User: The target is a ParE-like toxin domain-containing protein of a type II bacterial toxin-antitoxin system, from the Patescibacteria group.

Target sequence: MSEPENASYQIVTIPVSRQALKKLPLRIRKHLISAMEILKTDPYQTEELQPPWSGFRSLHSKYQNTQYRIVYEVDKTNSRVIIRYAATRENFYRDLRHLHLKPLVKNETSG

Starting antibody Fv, with heavy (HC) and light (LC) chains each numbered sequentially: VH: QVQLQQSGPELVRPGASVKMSCKASGYNFEHYRIHWVKQRPGQALEWIGMIYPKHSVDTLNQKFRGKATLNVDKSSNTAYMQLSSLTSEDSAVYYCARGNHFIDYWGQGTTLTVSS VL: DIQMTQSPASLSASVGETVTITCRASENIGNRLTWYQQKQGKSPQLLVYNANNLAEGVPSRFSGSGSGTQFSLKINSLQPEDFGGYFCQHSTKFPWTFGGGTKLEVK

Computed backbone of the complex, before any changes:
Amino acid sequence: MSEPENASYQIVTIPVSRQALKKLPLRIRKHLISAMEILKTDPYQTEELQPPWSGFRSLHSKYQNTQYRIVYEVDKTNSRVIIRYAATRENFYRDLRHLHLKPLVKNETSG
Amino acid sequence: QVQLQQSGPELVRPGASVKMSCKASGYNFEHYRIHWVKQRPGQALEWIGMIYPKHSVDTLNQKFRGKATLNVDKSSNTAYMQLSSLTSEDSAVYYCARGNHFIDYWGQGTTLTVSS
Amino acid sequence: DIQMTQSPASLSASVGETVTITCRASENIGNRLTWYQQKQGKSPQLLVYNANNLAEGVPSRFSGSGSGTQFSLKINSLQPEDFGGYFCQHSTKFPWTFGGGTKLEVK
């Protein structure tokens, strides 16, 4: 039996997050895509965002002393991690306010 | 044989900062998360946060935001935790520990004493 | 945050007895429950992971059970080396949290 469970989440993007990743230099984009692999097995081992972004989580990763954040939702029913946005730490909350994020996933537990 | 060797005991004054180290050996340092845990007598252990060296991914317990900062140095297989603005409430044993889905190995602990 | 309520806080028993320690989670954690042993002055050591899997080198007199919100650690036929501290931990989401611990003492 493989460790720890057979639970595996598919990582998916949406147009907004795909464009946010494409705007990053290639080396940074590759780094963040590699970091997202953690979410396939451990999507809850990250920070939950506070109101008004309840139900969203962020993955924090550094590249060459710059902090990046990836916001996502967990769709447990369909075993998916939905990447909603990516930005530097400095721009993250400003950008989230402008996106008017609303959950795409109905969550049984309030977040 | 997996080993996490922590830095020695610290005696500091209130208001100071301290930086503790955790040197890993016996495994591929980049492939495992390092956790930090606070233990005070008479209280449950507290998870401070974790760092994953491969991608420099970190997460802190909200209770420790502004208090703790986590870093790694991959070239020396060492994790660091800095505690700032120390008070007597920070006096505890601090563990580093390894684990991706659960903690499987613990360091020996670093005792921090903050005295007035 | 998920609260872990462990009982009893203190337990006295004799060598050869069987004891059970329990842990309750404030919400469903599936099987993401780990048991640790901590002897006085020492680092914690892994005993049971994923609720019911013994770690390498742990004697078969130890067993874990439960799922969801209720979990138990059972120690059959206590040995002198089994006295000490025990605590549980969940790992379903951050922050990870620990039970308050059980001190197992020789009667």

Expert: All the structures and binding outcomes here are computational estimates, and none has been measured.

User: What does HC R33L+T59V+N100R do?

Expert: Predicted affinity decreases sharply. In the starting design, HC R33 forms a salt bridge with target D42, HC T59 rests against target T46, and HC N100 grazes target D42. The candidate cannot be placed reliably, so its new contacts are unknown. Leucine cannot keep the salt bridge, a plausible cost, but any of the mutations could contribute. The starting design remains the template, the best design so far and the base for further mutations.

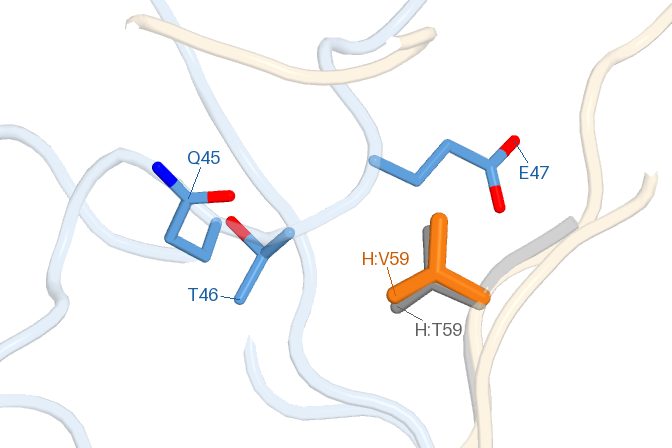
HC T59V beside target Q45, T46 and E47, with the old side chain gray, the new one orange and target residues blue. Dashes in these pictures mark polar contacts in a single prediction; only those that persist from model to model count as bonds in the text.

User: How about HC Y52L+H55Q + LC F94L?

Expert: This combination is predicted to be deleterious, so it is dropped. In the template, HC Y52 lies against target I38. HC H55 sits on target S34 and A35, hydrogen bonding to that serine and, through its backbone, to target H31 and S61. LC F94 contacts target Q45 and shares a backbone hydrogen bond with target Y44. Removing these rings may cost shape complementarity, but there is no dependable model of the candidate to show which loss matters.

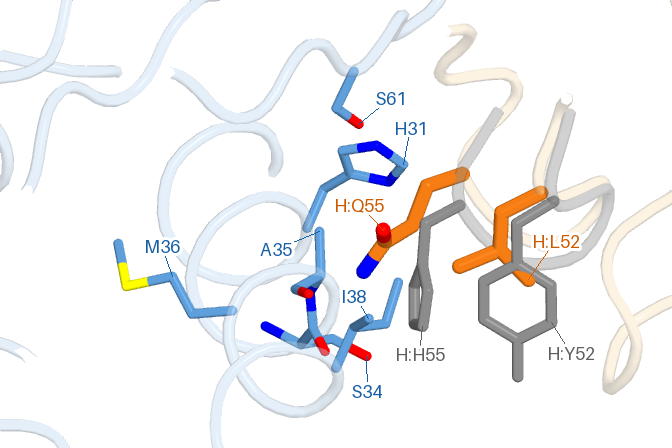
HC H55Q+Y52L overlaid on the template's pose, near target H31, S34, A35, I38 and S61.

User: And LC F94Y alone?

Expert: It is predicted to be neutral, and the template stays. Tyrosine keeps the backbone bond to target Y44 and the contact with target Q45, while also reaching target T46. The site seems to have room for the hydroxyl without rewarding it.

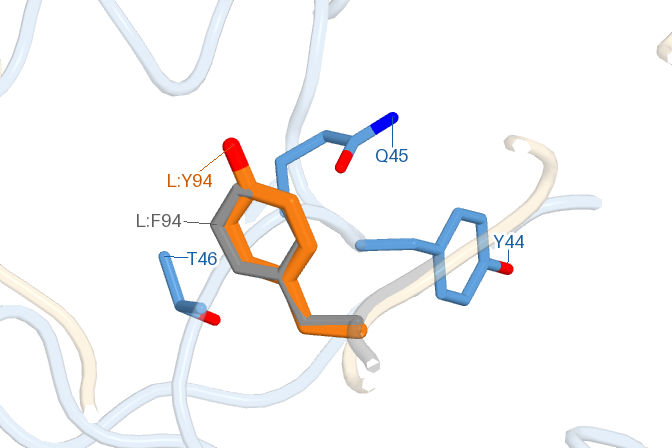
LC F94Y beside target Y44, Q45 and T46.

User: What happens with HC R33Y?

Expert: Predicted affinity decreases, so arginine is retained. Its positive charge pairs with target D42, and uncharged tyrosine cannot form that salt bridge. Where the ring would sit is uncertain, but this single mutation suggests that the charge or reach of HC R33 matters.

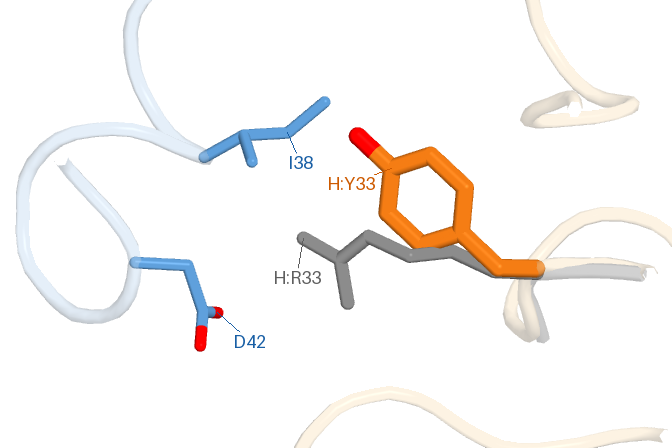
HC R33Y overlaid on the template's pose, near target I38 and D42.

User: What about HC S56E?

Expert: Predicted affinity increases, and this candidate becomes the template. Serine and glutamate both lie against target K62 and share a backbone hydrogen bond with it. Elsewhere, HC H101 loses its hydrogen bond to target D42. These contacts do not explain the gain, though attraction between the new carboxylate and the lysine is a reasonable inference.

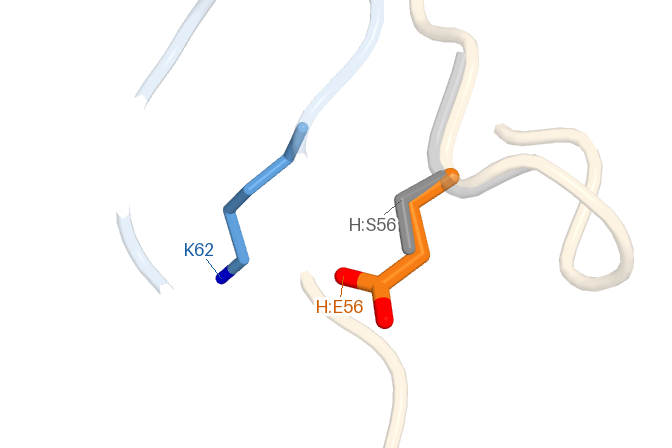
HC S56E beside target K62.

User: How does HC H101R fare?

Expert: Predicted affinity is essentially unchanged. The histidine only brushes target E3, N6 and D42, whereas arginine settles against target E5. HC T59 also gains contact with target E47, and HC Q62 hydrogen bonds to target Q50. A positive charge might seem suited to these acidic neighbors, but the arginine forms no salt bridge. The template keeps histidine.

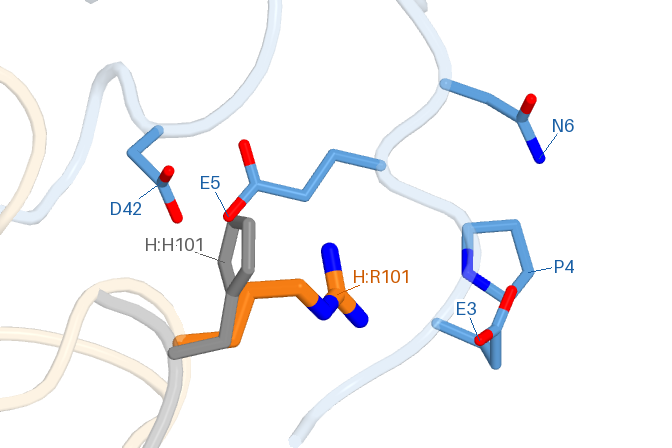
HC H101R among target E3, P4, E5, N6 and D42.

User: What comes of HC R33L + LC R32P+F94I?

Expert: It is predicted to be strongly deleterious and is not carried forward. In the template, HC R33 pairs with target D42 and hydrogen bonds to target Q45, LC R32 hydrogen bonds to target N6, and LC F94 leans on target Q45. The candidate has no trustworthy bound structure. Losing both arginines removes polar partners, and proline may distort the first LC binding loop, but the effects cannot be separated.

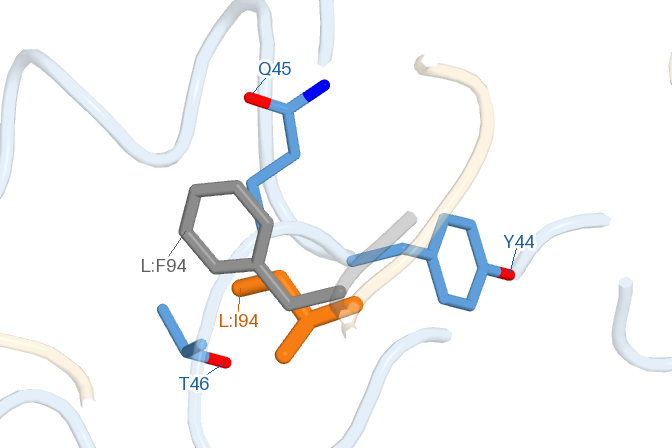
LC F94I overlaid on the template's pose, near target Y44, Q45 and T46.

User: And HC T59R + LC N50P+T92I?

Expert: There is a large decrease in predicted affinity, and the template stands. Beforehand, HC T59 rests on target T46, LC T92 skims target Q45, and LC N50 has no consistent partner. The new contacts cannot be modelled with confidence. Arginine might crowd the space threonine occupies, or proline might strain its loop, but neither is tested alone.

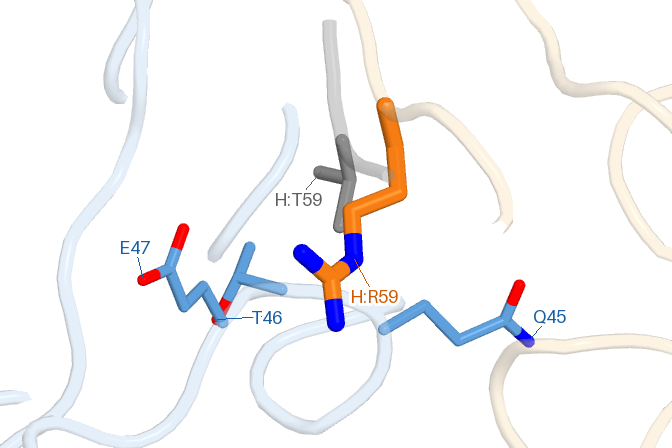
HC T59R beside target Q45, T46 and E47.

User: What does LC T92V do?

Expert: The prediction is neutral, so threonine stays. Valine is similar in size and remains peripheral, lightly touching target Y44 as well as Q45. Elsewhere, HC Y32 meets target M1 and HC T59 meets target E47, with no net benefit. The threonine hydroxyl appears dispensable.

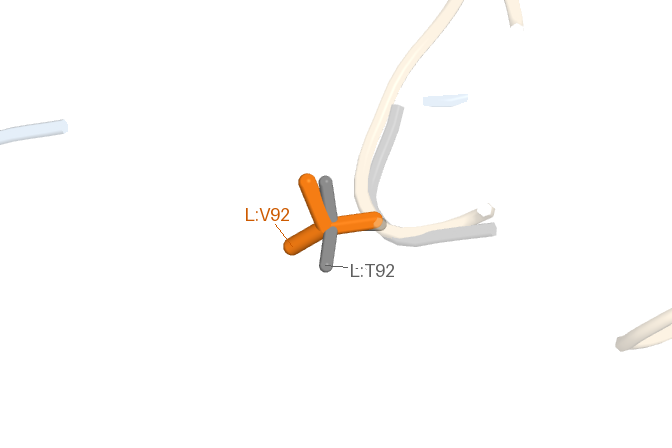
LC T92V, with no target residue close enough to be drawn.

User: How about LC F94W?

Expert: Predicted affinity decreases steeply, and the mutation is discarded. Phenylalanine lies against target Q45, while the tryptophan candidate cannot be positioned reliably. Since tyrosine is tolerated on the earlier template, the likely problem is the wider double ring rather than aromatic character itself.

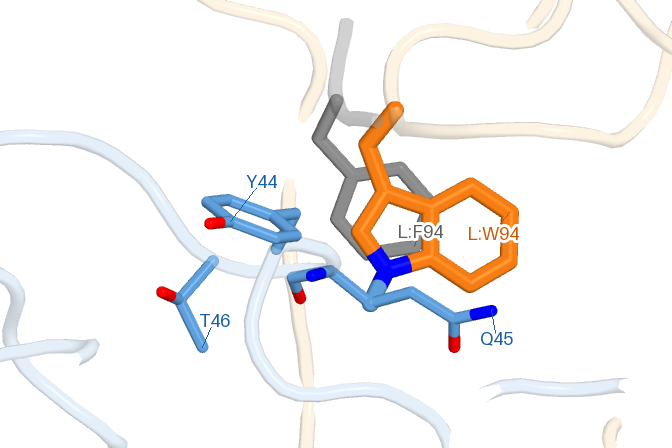
LC F94W beside target Y44, Q45 and T46.

User: What is the effect of HC V57I?

Expert: It is predicted to be beneficial, and joins HC S56E in the template. Valine nestles against target I38, L59 and S61. Isoleucine keeps those contacts and extends to target A35. Its extra carbon probably fills this largely hydrophobic patch better while preserving valine's branching near the backbone.

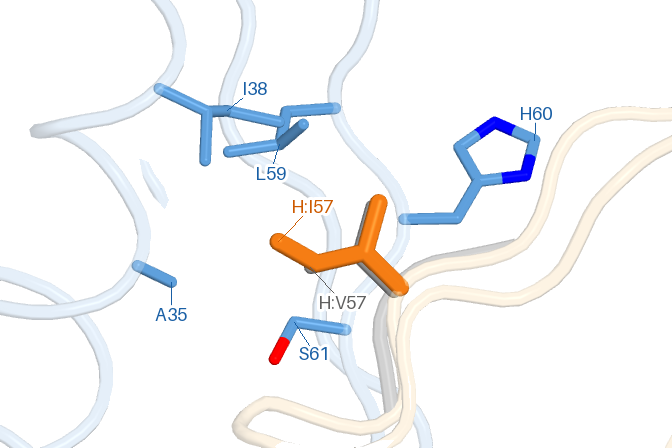
HC V57I among target A35, I38, L59, H60 and S61.

User: What does HC H101R do on this template?

Expert: Again it is predicted to be neutral, and the template is unchanged. Here histidine contacts target E3 and P4 and hydrogen bonds to target N6. Arginine finds no lasting partner, although LC R32 gains a salt bridge with target D42. Either the changes offset each other or these contacts near the target's N-terminus contribute little.

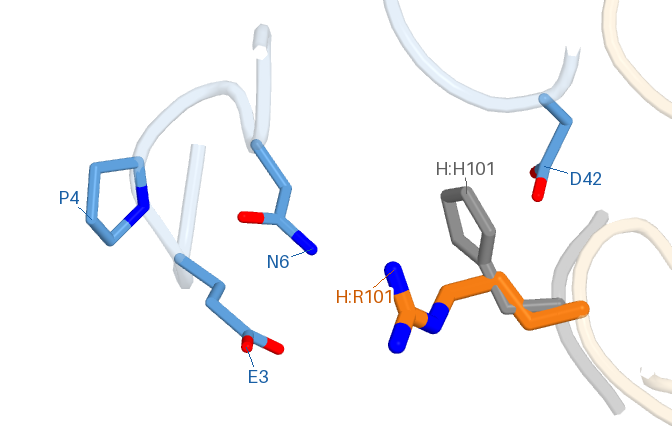
HC H101R near target E3, P4, N6 and D42.

User: And LC A55G?

Expert: Predicted affinity stays about level, and alanine is kept. Neither residue engages the target consistently, so removing the methyl group apparently matters little to the interface.

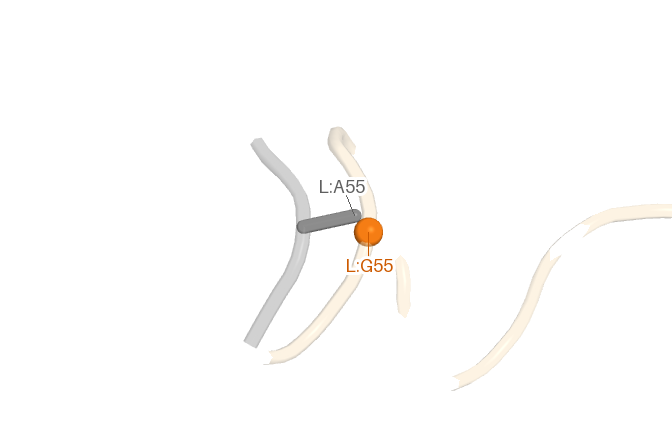
LC A55G, with no target residue near enough to be drawn.

User: What happens with HC H55F+H101R + LC F94S?

Expert: Predicted affinity increases greatly, and all three mutations enter the template. Like the histidine, HC F55 lies across target H31, S34 and A35 and keeps a backbone bond to target S61, but the hydrogen bonds to target H31 and S34 disappear. A nonpolar ring may suit this surface well enough to do without them.

HC R101 gives up histidine's contacts with target P4 and N6 and only grazes target E3 and E5. LC S94 still touches target Q45 and restores the backbone bond to target Y44 seen in the starting design, perhaps because a small side chain lets the loop settle.

Elsewhere, HC M50 meets target Q45 and the HC L60 backbone bonds to target E47, although HC D58 comes near that same glutamate, a possible repulsion. The interface seems to adjust as a whole. HC H101R is neutral alone, which points toward the other mutations or their combination, but none can be credited individually.

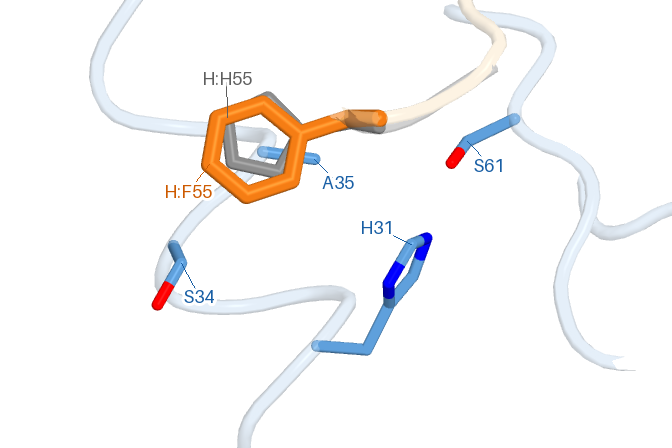
HC H55F beside target H31, S34, A35 and S61.

User: How does HC F55Y compare?

Expert: Predicted affinity hardly changes, so phenylalanine stays. Tyrosine covers the same target residues, H31, S34 and A35, and its backbone bonds to target H31 as well as S61. HC Q62 still touches target Q50 but loses its hydrogen bond there. The ring contact common to both residues probably matters more than the hydroxyl.

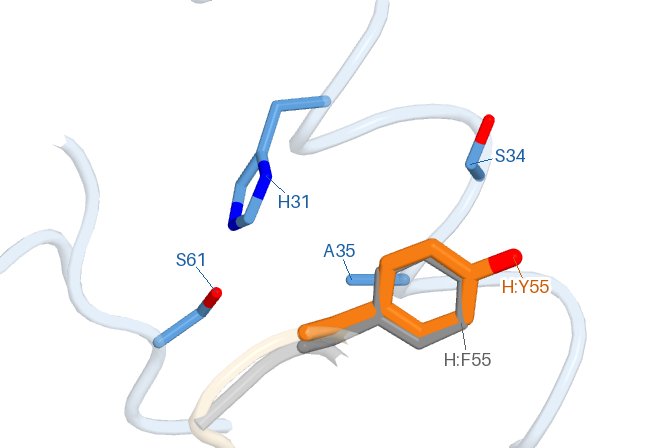
HC F55Y beside target H31, S34, A35 and S61.

User: Which design is best overall, and what does this target want from a binder?

Expert: The best carries HC H55F+S56E+V57I+H101R + LC F94S. Its predicted affinity is far higher than the starting design's, and its interface is modelled with confidence.

Final sequence: VH: QVQLQQSGPELVRPGASVKMSCKASGYNFEHYRIHWVKQRPGQALEWIGMIYPKFEIDTLNQKFRGKATLNVDKSSNTAYMQLSSLTSEDSAVYYCARGNRFIDYWGQGTTLTVSS VL: DIQMTQSPASLSASVGETVTITCRASENIGNRLTWYQQKQGKSPQLLVYNANNLAEGVPSRFSGSGSGTQFSLKINSLQPEDFGGYFCQHSTKSPWTFGGGTKLEVK

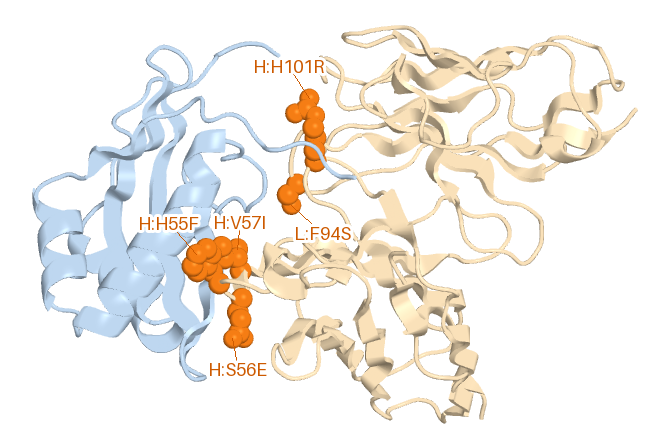
The whole final complex, with the target pale blue, the binder pale orange and side chains that differ from the start as orange spheres.

The predictions favor an interface centered on the second HC binding loop, where HC F55, E56 and D58 make backbone hydrogen bonds along target H60 to K62. They favor isoleucine at HC 57 for the hydrophobic patch of target A35, I38 and L59, with HC Y52 alongside, and glutamate at HC 56, which forms a salt bridge with target K62 in the final model. At HC 55, either phenylalanine or tyrosine suits the surface around target S34.

Around this core, the favored design meets acidic residues with arginines: HC R33 and LC R32 pair with target D42, and HC R65 with target E47. LC residues 91 to 94 and W96 hold target Y44 and Q45, largely through backbone hydrogen bonds. Serine at LC 94 belongs to the best combination, though phenylalanine and tyrosine also fit. The single mutations at HC 101, LC 55 and LC 92 make little predicted difference.

The predictions argue against giving up the arginine at HC 33 or placing tryptophan at LC 94. Prolines in the LC loops and replacements of HC Y52 or T59 also warrant caution, although that evidence comes only from combined mutations.